Antibody Fv against a Brevundimonas Tat pathway signal protein: what each change did at the interface

The target is a Tat pathway signal protein from Brevundimonas, possibly one domain of it: MDRRQMITGLWASSCLMAAAPAAYAGPKAEGGSSAGGQLRMALTNATVLRRTGRRGVMSVESTLDIADGALFERAKLSQPRLNAAFNEAIQLYASRMLPHAVPDLNAITATLQRATDCVLGRAGAKVLLGTVMVT

The starting antibody Fv, heavy and light chains, was: VH: EVKLLESGGGLVQPGGSLKLSCAASGFTIRKNWMNWVRQAPGKGLEWIGEIQPDRGYTNYTPSLKDKFIISRDNAKNTLYLQMIKVRSEDTALYYCVRGLGNLGIFDSWGQGTLVTVSA VL: QAVVTQESALTTSPGETVTLTCRSSTGAVTNGHQANWVQEKPDHLFTGLIGGAIFRVPGVPARFSGSLIGDKAALTITGAQTEDEAIYFCALNYNQHWVFGGGTKLTVL

Predicted starting complex, target first:
């Protein structure tokens, strides 16, 4: 592994869309024909260990706020992949939580934002975190 | 205290139009998912559509898309339902419903306003 | 086109545990359906109970709980009370639109 691949690969390796094709010009501003929207994500659950050693469930509520109409349409079509990526991200986060730890909302938002941008191949879909609950 | 009060129902002829209102208090409609739901006589509930927080995008039951227009006036804290070319099957109680949180939980309901479509 | 199916009627007694179910015509109910439970009392007095399958609306008594059981959403009333006699509707989200079930009439005798 050469030095360029080591530096670039570490920072870009979190997303398969690294160096996304320049040919994807992004959504066009012509006409603003599609309105954006908020896209409800599936409620994401993951098992956590409680302080007592008993199993609990962390539930994460989120939406995507997407102003660009073309991106919003693509996100709707990509929702199965987005939900799967969210599920993987939250399960990984939960598996690394210490049994006494309180969920770190900023960390959860950041990992979901990275998953969103990776699936969509660009920024512009803002993760809005709702309730995070441990039962 | 959260309150929702629908108004503007009444008798309307087939092919006519009607605009229902819902005055909200105890919360800000711009910050919430707001819904219209109807119940025809002797029938269950039917979700008509929503207006989303902040940007105010609308979304509808697909089969009802061209029959209704949902809008709001954030300064008056009021939700609207415009009914277009009504038919007899549009006779129902029409409810204004708050969607709580990002999941749009149907937590608070108005008492409904009756729309009767008859010749 | 999705159809949401509920029991038409159930009978229970005070102090009993009763479970109402909500089934989708399209397959198993998942977290993506964001199951919602709403109580209707006479005359057309509607109150939200549960959303997101498991989230209790603030102020709703703890005896009400929501879950996914098998391929269905469920509303469980642990220790039913006479005031719980009502019609209970579920709603499921399909690709950003909601479909209500036909409602379950719960009788508490």
């Amino acid at each position: 592994m050469d030095r360029r691949q080591m530096i670039t690969g570490l920072w870009a390796s979190s997303c398969l869309m690294a160096a996304a094709p320049a040919a994807y010009a992004g959504p066009k501003a012509e006409g603003g024909s599609s309105a954006g929207g908020q896209l409800r994500m599936a409620l994401t659950n993951a098992t956590v260990l409680r302080r007592t050693g008993r199993r609990g469930v962390m539930s994460v509520e989120s939406t995507l706020d997407i102003a660009d109409g073309a991106l919003f349409e693509r996100a709707k079509l990509s929702q199965p992949r987005l939900n799967a990526a969210f599920n993987e991200a939250i399960q990984l986060y939960a598996s690394r939580m210490l049994p006494h730890a309180v969920p770190d909302l900023n960390a959860i938002t950041a990992t979901l934002q990275r998953a969103t941008d990776c699936v969509l191949g660009r920024a512009g879909a803002k993760v809005l975190l709702g309730t995070v609950m441990v039962t | 205290e959260v309150k929702l009060l629908e108004s503007g129902g009444g008798l309307v002829q087939p092919g006519g139009s009607l605009k229902l209102s819902c005055a909200a208090s105890g919360f800000t409609i711009r910050k919430n998912w707001m819904n219209w739901v109807r119940q025809a006589p002797g029938k269950g509930l039917e979700w008509i559509g929503e207006i989303q927080p902040d940007r105010g995008y609308t979304n509808y039951t697909p089969s009802l898309k061209d029959k209704f227009i949902i809008s709001r006036d954030n300064a008056k804290n009021t939700l609207y339902l415009q009914m277009i070319k009504v038919r007899s099957e549009d006779t129902a109680l029409y409810y204004c419903v708050r969607g709580l949180g990002n999941l749009g939980i149907f937590d608070s309901w108005g008492q409904g306003t009756l729309v009767t479509v008859s010749a | 086109q999705a159809v949401v199916t509920q029991e038409s009627a159930l009978t229970t007694s005070p102090g009993e545990t009763v479970t109402l179910t909500c089934r989708s015509s399209t397959g198993a109910v998942t977290n993506g359906h964001q199951a919602n439970w709403v109580q209707e009392k006479p005359d057309h007095l509607f109150t939200g109970l549960i959303g997101g399958a498991i989230f209790r609306v603030p102020g709703v008594p703890a005896r009400f709980s929501g879950s996914l059981i098998g391929d269905k959403a469920a509303l469980t009333i642990t220790g039913a009370q006479t005031e719980d006699e009502a019609i209970y509707f579920c709603a499921l989200n399909y690709n950003q639109h909601w479909v209500f079930g036909g409602g379950t009439k719960l009788t508490v005798l």

All structures and binding outcomes here were computed from predicted interfaces, and none has been measured. Residue numbers simply count along each chain as shown.

The first variant put tryptophan in place of Tyr57 in heavy CDR-H2. It ranked far worse than the current lead, which at this point was the starting design, so the lead stayed. Tyr57 had rested against target Ala35, Gly36 and Gly37. With tryptophan, the model could no longer place the antibody on the target with any confidence, so no new contacts can be read. The likely problem is size: a bulkier ring system may not fit where tyrosine did.

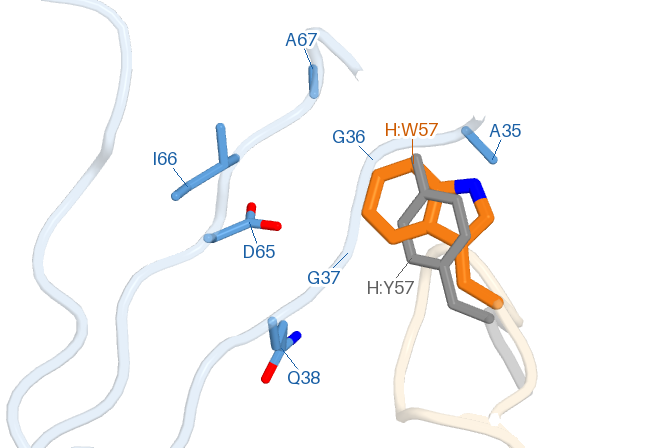
Heavy Tyr57 (gray) and its tryptophan replacement (orange), with target residues including Ala35, Gly36 and Gly37 in blue. In every panel, a dashed line is a polar contact in that particular model; the discussion ignores those that don't recur across predictions.

Next came valine in place of Ile29 in heavy CDR-H1. This was predicted to be harmless: the variant ranked about level with the current lead, which was kept. Neither side chain had a steady contact with the target. Swapping one greasy side chain for a slightly smaller one, away from the contact surface, probably gave the interface little to notice.

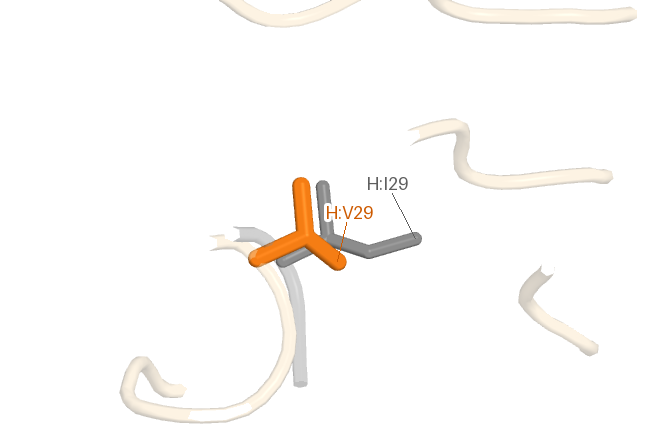
Heavy Ile29 and its valine replacement, with no target residue close enough to be drawn.

The third variant carried alanine in place of Ile105 in heavy CDR-H3. It was predicted to be helpful, ranked better, and became the current lead. Ile105 had no steady target contact, and Ala105 only grazed target Arg40. Other shifts were seen in CDR-H2, where Tyr57 gave up Ala35 and Gly36 but reached target Phe72 and hydrogen-bonded to Lys76, while Arg55 settled against Gly36. Light Gln34 lost its hydrogen bond to the backbone of Met41. These mixed gains and losses don't clearly explain the improvement; a smaller side chain may have let the loop sit more comfortably.

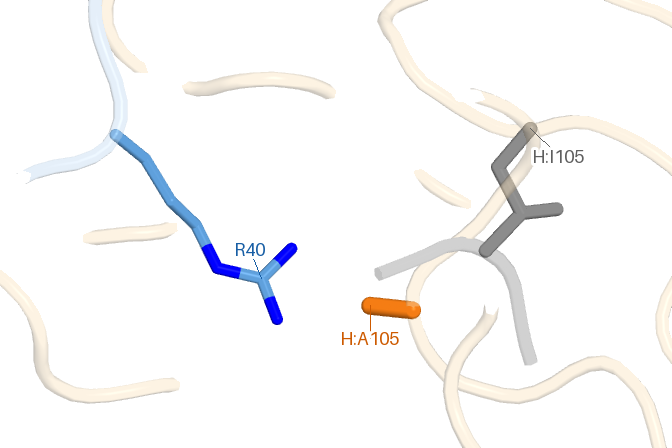
Heavy Ile105 and its alanine replacement near target Arg40.

Then serine was tried in place of Arg55 in heavy CDR-H2. That change was predicted to be strongly harmful, and the current lead stood. Arg55 had formed a salt bridge with target Asp65 and lain against Gly36 and Ala67. With serine, the predicted complex lost its reliable arrangement. Serine has no charge to offer Asp65, which is the simplest explanation.

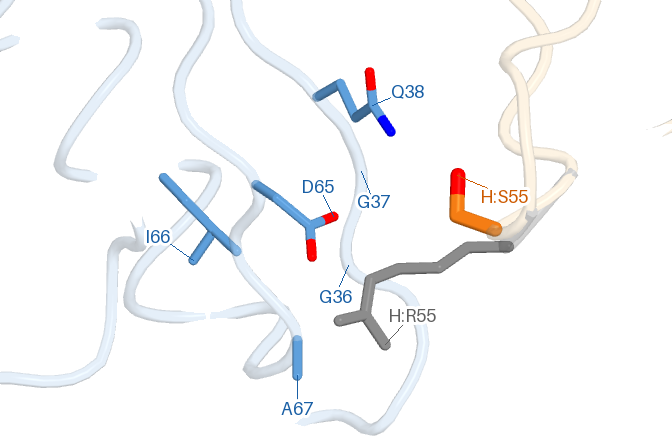
Heavy Arg55 and its serine replacement, the variant laid onto the earlier design's pose, with target residues including Gly36, Asp65 and Ala67.

Another variant paired leucine in place of heavy Arg55 with leucine in place of Ile54 in light CDR-L2. Together they ranked far worse, and neither was kept. The arginine again had its salt bridge to target Asp65 to lose, while light Ile54 had been packed against target Leu43. No dependable pose came back for the pair. Leucine is bulky enough to fill space but carries no charge, so losing the salt bridge is a plausible cause, though the light-chain change can't be cleared or blamed from this result.

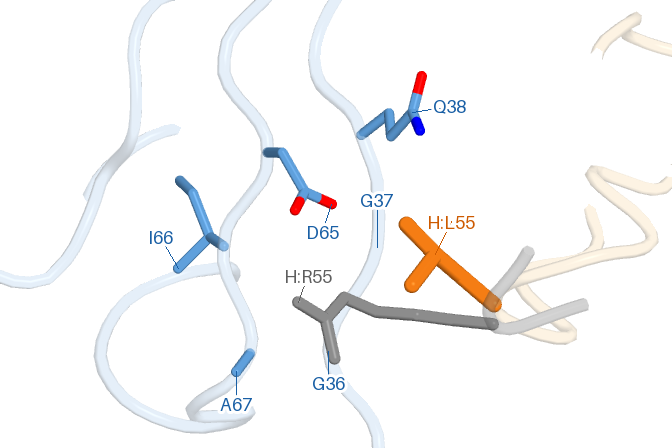
Heavy Arg55 and its leucine replacement, the variant laid onto the earlier design's pose, with target residues including Gly36, Asp65 and Ala67.

Two first-loop positions changed together in the following variant: glutamine in place of heavy Trp33 and phenylalanine in place of light Asn31. The pair was predicted to be very harmful, leaving the current lead in place. Trp33 had covered target Gln38 and Arg40, and Asn31 had touched Leu43 while hydrogen-bonding to its backbone. Afterward the model had no trustworthy placement. One change removed a broad aromatic surface and the other removed a polar group, so either loss could matter, and this variant can't say which did.

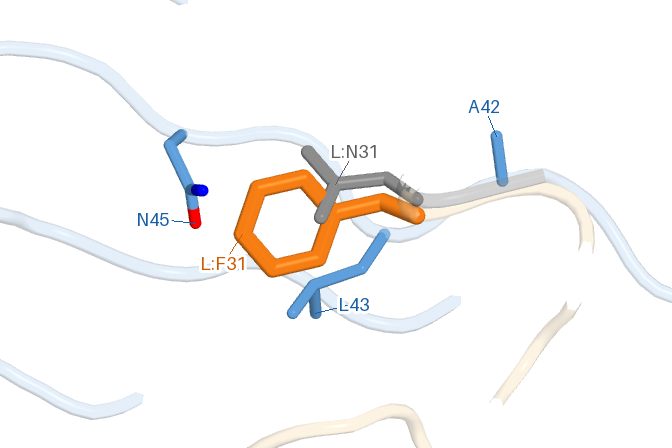
Light Asn31 and its phenylalanine replacement, the variant laid onto the earlier design's pose, with target Ala42, Leu43 and Asn45.

In heavy CDR-H2, leucine in place of Pro53 was combined with glycine in place of Arg55. This variant ranked far worse and was dropped. Pro53 had made only slight contact with target Gln38, whereas Arg55 held the salt bridge to Asp65 and lay on Gly36 and Ala67. The predicted binding arrangement was again lost. Glycine has no side chain to replace any of that, which probably hurt, but the share owed to Pro53 remains unknown.

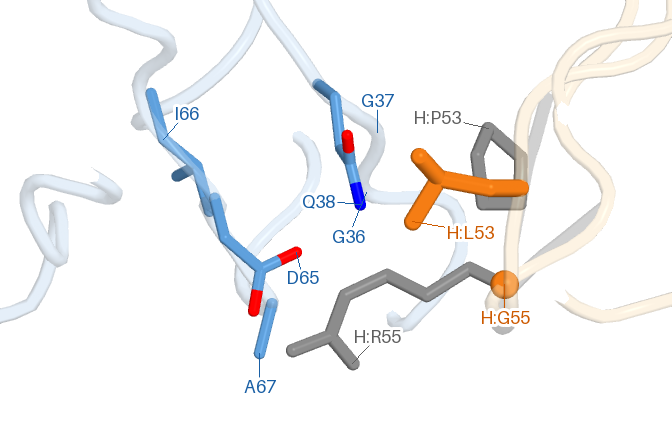
Heavy Pro53 and Arg55 with their leucine and glycine replacements, the variant laid onto the earlier design's pose, with target residues including Gln38, Asp65 and Ala67.

Alanine in place of Asn102, in heavy CDR-H3, was next. It was predicted to be very helpful, ranking far better and becoming the current lead. Asn102 had packed against target Glu61. Ala102 lay against Arg40 instead, and its backbone hydrogen-bonded to both Arg40 and Glu61. Light Gln96 also came to rest on Arg40, while light Phe55 let go of Glu61. The smaller side chain may have allowed the loop's backbone to come closer to the target.

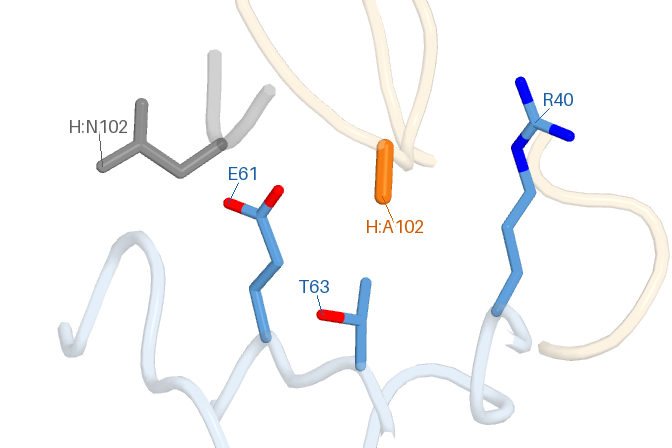
Heavy Asn102 and its alanine replacement, the old binder laid onto the new pose, with target Arg40, Glu61 and Thr63.

The variant after that had serine in place of Gln52 in heavy CDR-H2, and it was predicted to be severely harmful. The current lead did not change. Gln52 had packed on target Gln38 and hydrogen-bonded to its backbone; with serine, the complex had no confident arrangement. Serine is polar too, but shorter, so it may not reach as far.

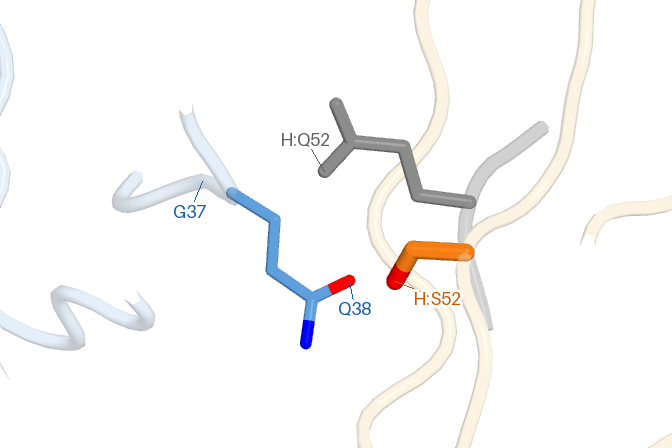
Heavy Gln52 and its serine replacement, with target Gly37 and Gln38.

Serine in place of heavy Gln52 was then joined by alanine in place of heavy Tyr57. The double variant also ranked far worse and was set aside. Besides the glutamine's contacts with target Gln38, it gave up a tyrosine that had rested on Gly36, Gly37 and Phe72. No reliable pose emerged. Since the serine change had already been predicted to be this damaging alone, the result says little about alanine at position 57.

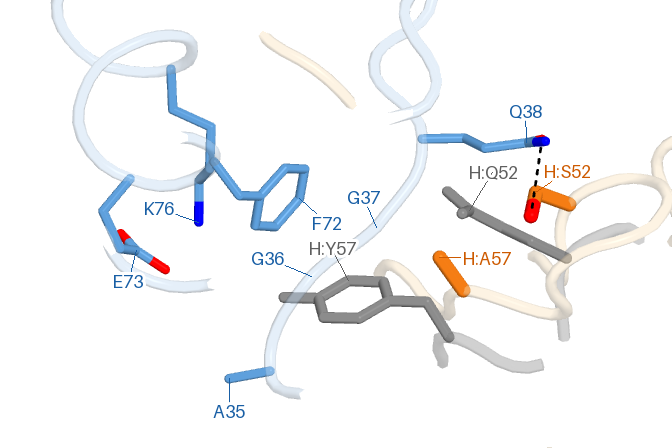
Heavy Gln52 and Tyr57 with their serine and alanine replacements, with target residues including Gly36, Gly37, Gln38 and Phe72.

One variant brought tyrosine in place of Leu103 in heavy CDR-H3 together with phenylalanine in place of Gln34 in light CDR-L1. The pair was predicted to be helpful, ranked better, and became the current lead. Leu103 had packed on target Leu43 and Glu61. Tyr103 kept both, added Met41, and hydrogen-bonded to the backbones of Met41, Ala42, Leu43 and Ser62. Light Gln34 had touched only Arg40; Phe34 also covered Met41 and Ala42. Nearby, light Ile54 gained Met133, light Asn31 lost its side chain's hydrogen bond to the Leu43 backbone, and light Gln96 switched its hydrogen bond from the backbone of Arg40 to its side chain. Larger aromatic surfaces, one with a polar group, seem to suit this mixed patch, but the credit belongs to the pair.

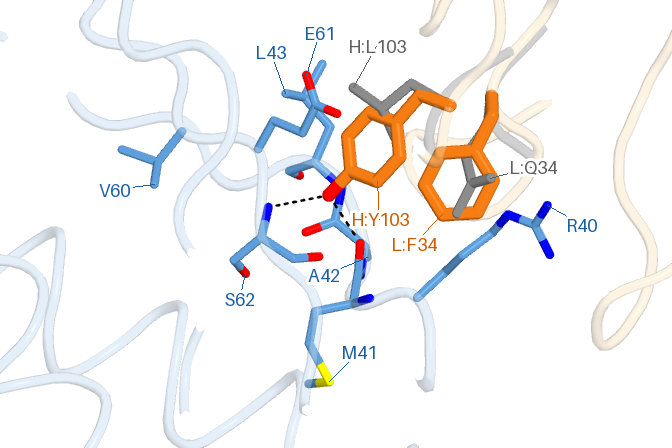
Heavy Leu103 and light Gln34 with their tyrosine and phenylalanine replacements, with target residues including Arg40, Met41, Ala42, Leu43 and Glu61.

Glutamine in place of the new heavy Tyr103 was predicted to be harmful; it ranked worse, and tyrosine stayed in the lead. Gln103 kept a hydrogen bond to the backbone of target Met41 and packing on Glu61, and its own backbone bonded to Glu61. Gone were the tyrosine's packing on Met41 and Leu43 and its hydrogen bonds to the backbones of Ala42, Leu43 and Ser62. Glutamine can hydrogen-bond, but it lacks an aromatic ring to cover the greasy residues.

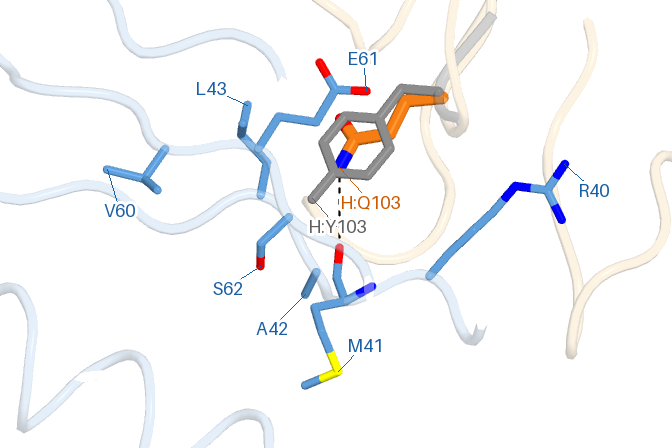
Heavy Tyr103 and its glutamine replacement, with target residues including Met41, Ala42, Leu43, Glu61 and Ser62.

Glutamine was also tried in place of light Asn31, in CDR-L1. This variant ranked worse, so asparagine remained. Asn31 had packed on target Leu43 and shared a backbone-to-backbone hydrogen bond with it; Gln31 kept only the packing. Heavy Tyr103 lost its hydrogen bonds to the backbones of Ala42 and Leu43 as well. The longer side chain may have unsettled this closely packed spot.

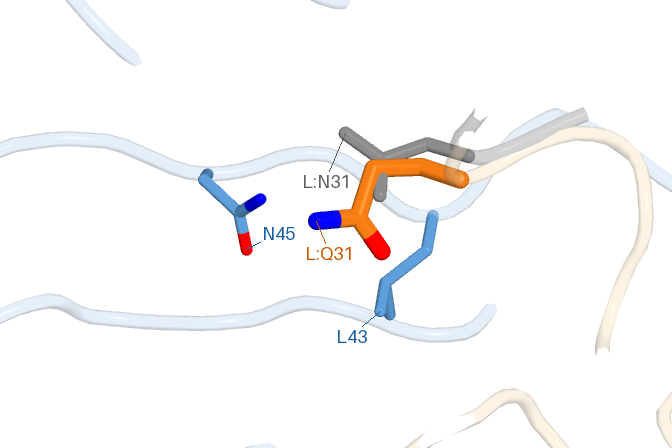
Light Asn31 and its glutamine replacement, with target Leu43 and Asn45.

Threonine in place of heavy Arg55 ranked far worse, and the current lead was unchanged. Here too the arginine had bridged to target Asp65 and packed on Ala67, and the replacement left the model without a believable pose. Threonine is uncharged, so it can't restore the salt bridge.

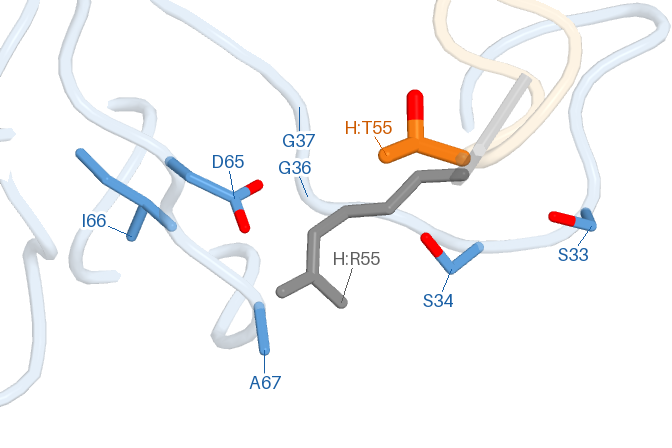
Heavy Arg55 and its threonine replacement, the variant laid onto the earlier design's pose, with target residues including Gly36, Asp65 and Ala67.

The next variant had tyrosine in place of Phe55 in light CDR-L2. It was predicted to be harmful, ranking worse, and was not carried forward. Phe55 had packed on target Leu43, Thr131 and Met133; Tyr55 kept Leu43 and Met133 but exchanged Thr131 for Glu61. Light Asn31 and Gln96 regained hydrogen bonds to the backbones of Leu43 and Arg40, yet heavy Tyr103 lost its packing on Met41 and its bonds to the backbones of Ala42 and Leu43. The added polar group may fit poorly in a largely greasy pocket.

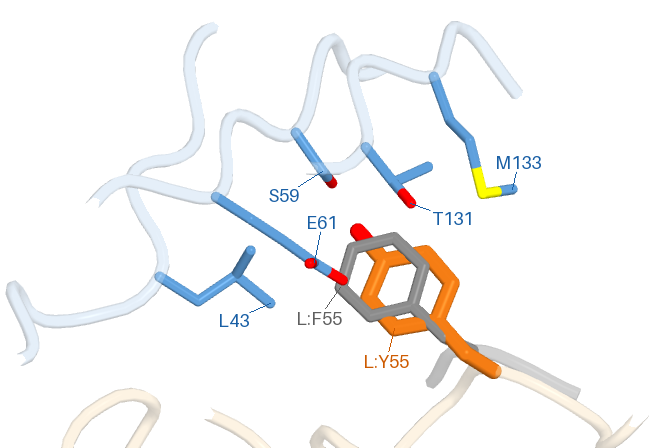
Light Phe55 and its tyrosine replacement, with target residues including Leu43, Glu61, Thr131 and Met133.

That left the lead from the tyrosine and phenylalanine pair as the best design overall, predicted to rank far better than the start. It carries heavy Ala102, Tyr103 and Ala105 plus light Phe34: VH: EVKLLESGGGLVQPGGSLKLSCAASGFTIRKNWMNWVRQAPGKGLEWIGEIQPDRGYTNYTPSLKDKFIISRDNAKNTLYLQMIKVRSEDTALYYCVRGLGAYGAFDSWGQGTLVTVSA VL: QAVVTQESALTTSPGETVTLTCRSSTGAVTNGHFANWVQEKPDHLFTGLIGGAIFRVPGVPARFSGSLIGDKAALTITGAQTEDEAIYFCALNYNQHWVFGGGTKLTVL

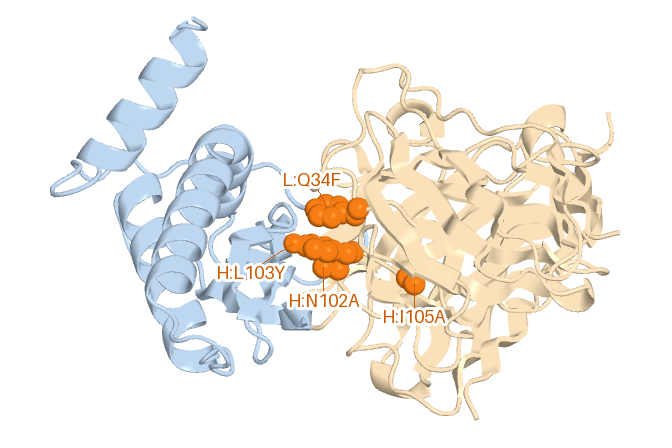
The whole final complex, with the target in pale blue, the antibody in pale orange, and the side chains that differ from the start as orange spheres.

For this target, the predictions favor keeping heavy Arg55 above all: serine and threonine each failed alone, and leucine and glycine failed in combinations, which fits a need for positive charge facing target Asp65. Heavy Gln52 should stay long and polar to hold target Gln38. Heavy Tyr57 should not grow to tryptophan; whether it can shrink is unresolved. In CDR-H3, small alanines are favored at 102 and 105, with tyrosine at 103 over glutamine. The gain from Tyr103 over leucine was seen only alongside light Phe34, so neither has been proven alone. On the light chain, keep Asn31 rather than glutamine, and a plain greasy ring at Phe55 rather than tyrosine, both against target Leu43. Heavy Trp33 looks worth keeping for its cover over target Gln38 and Arg40, though it was only tested alongside another change. Avoid, above all, trading away the charge at 55 or the reach at 52.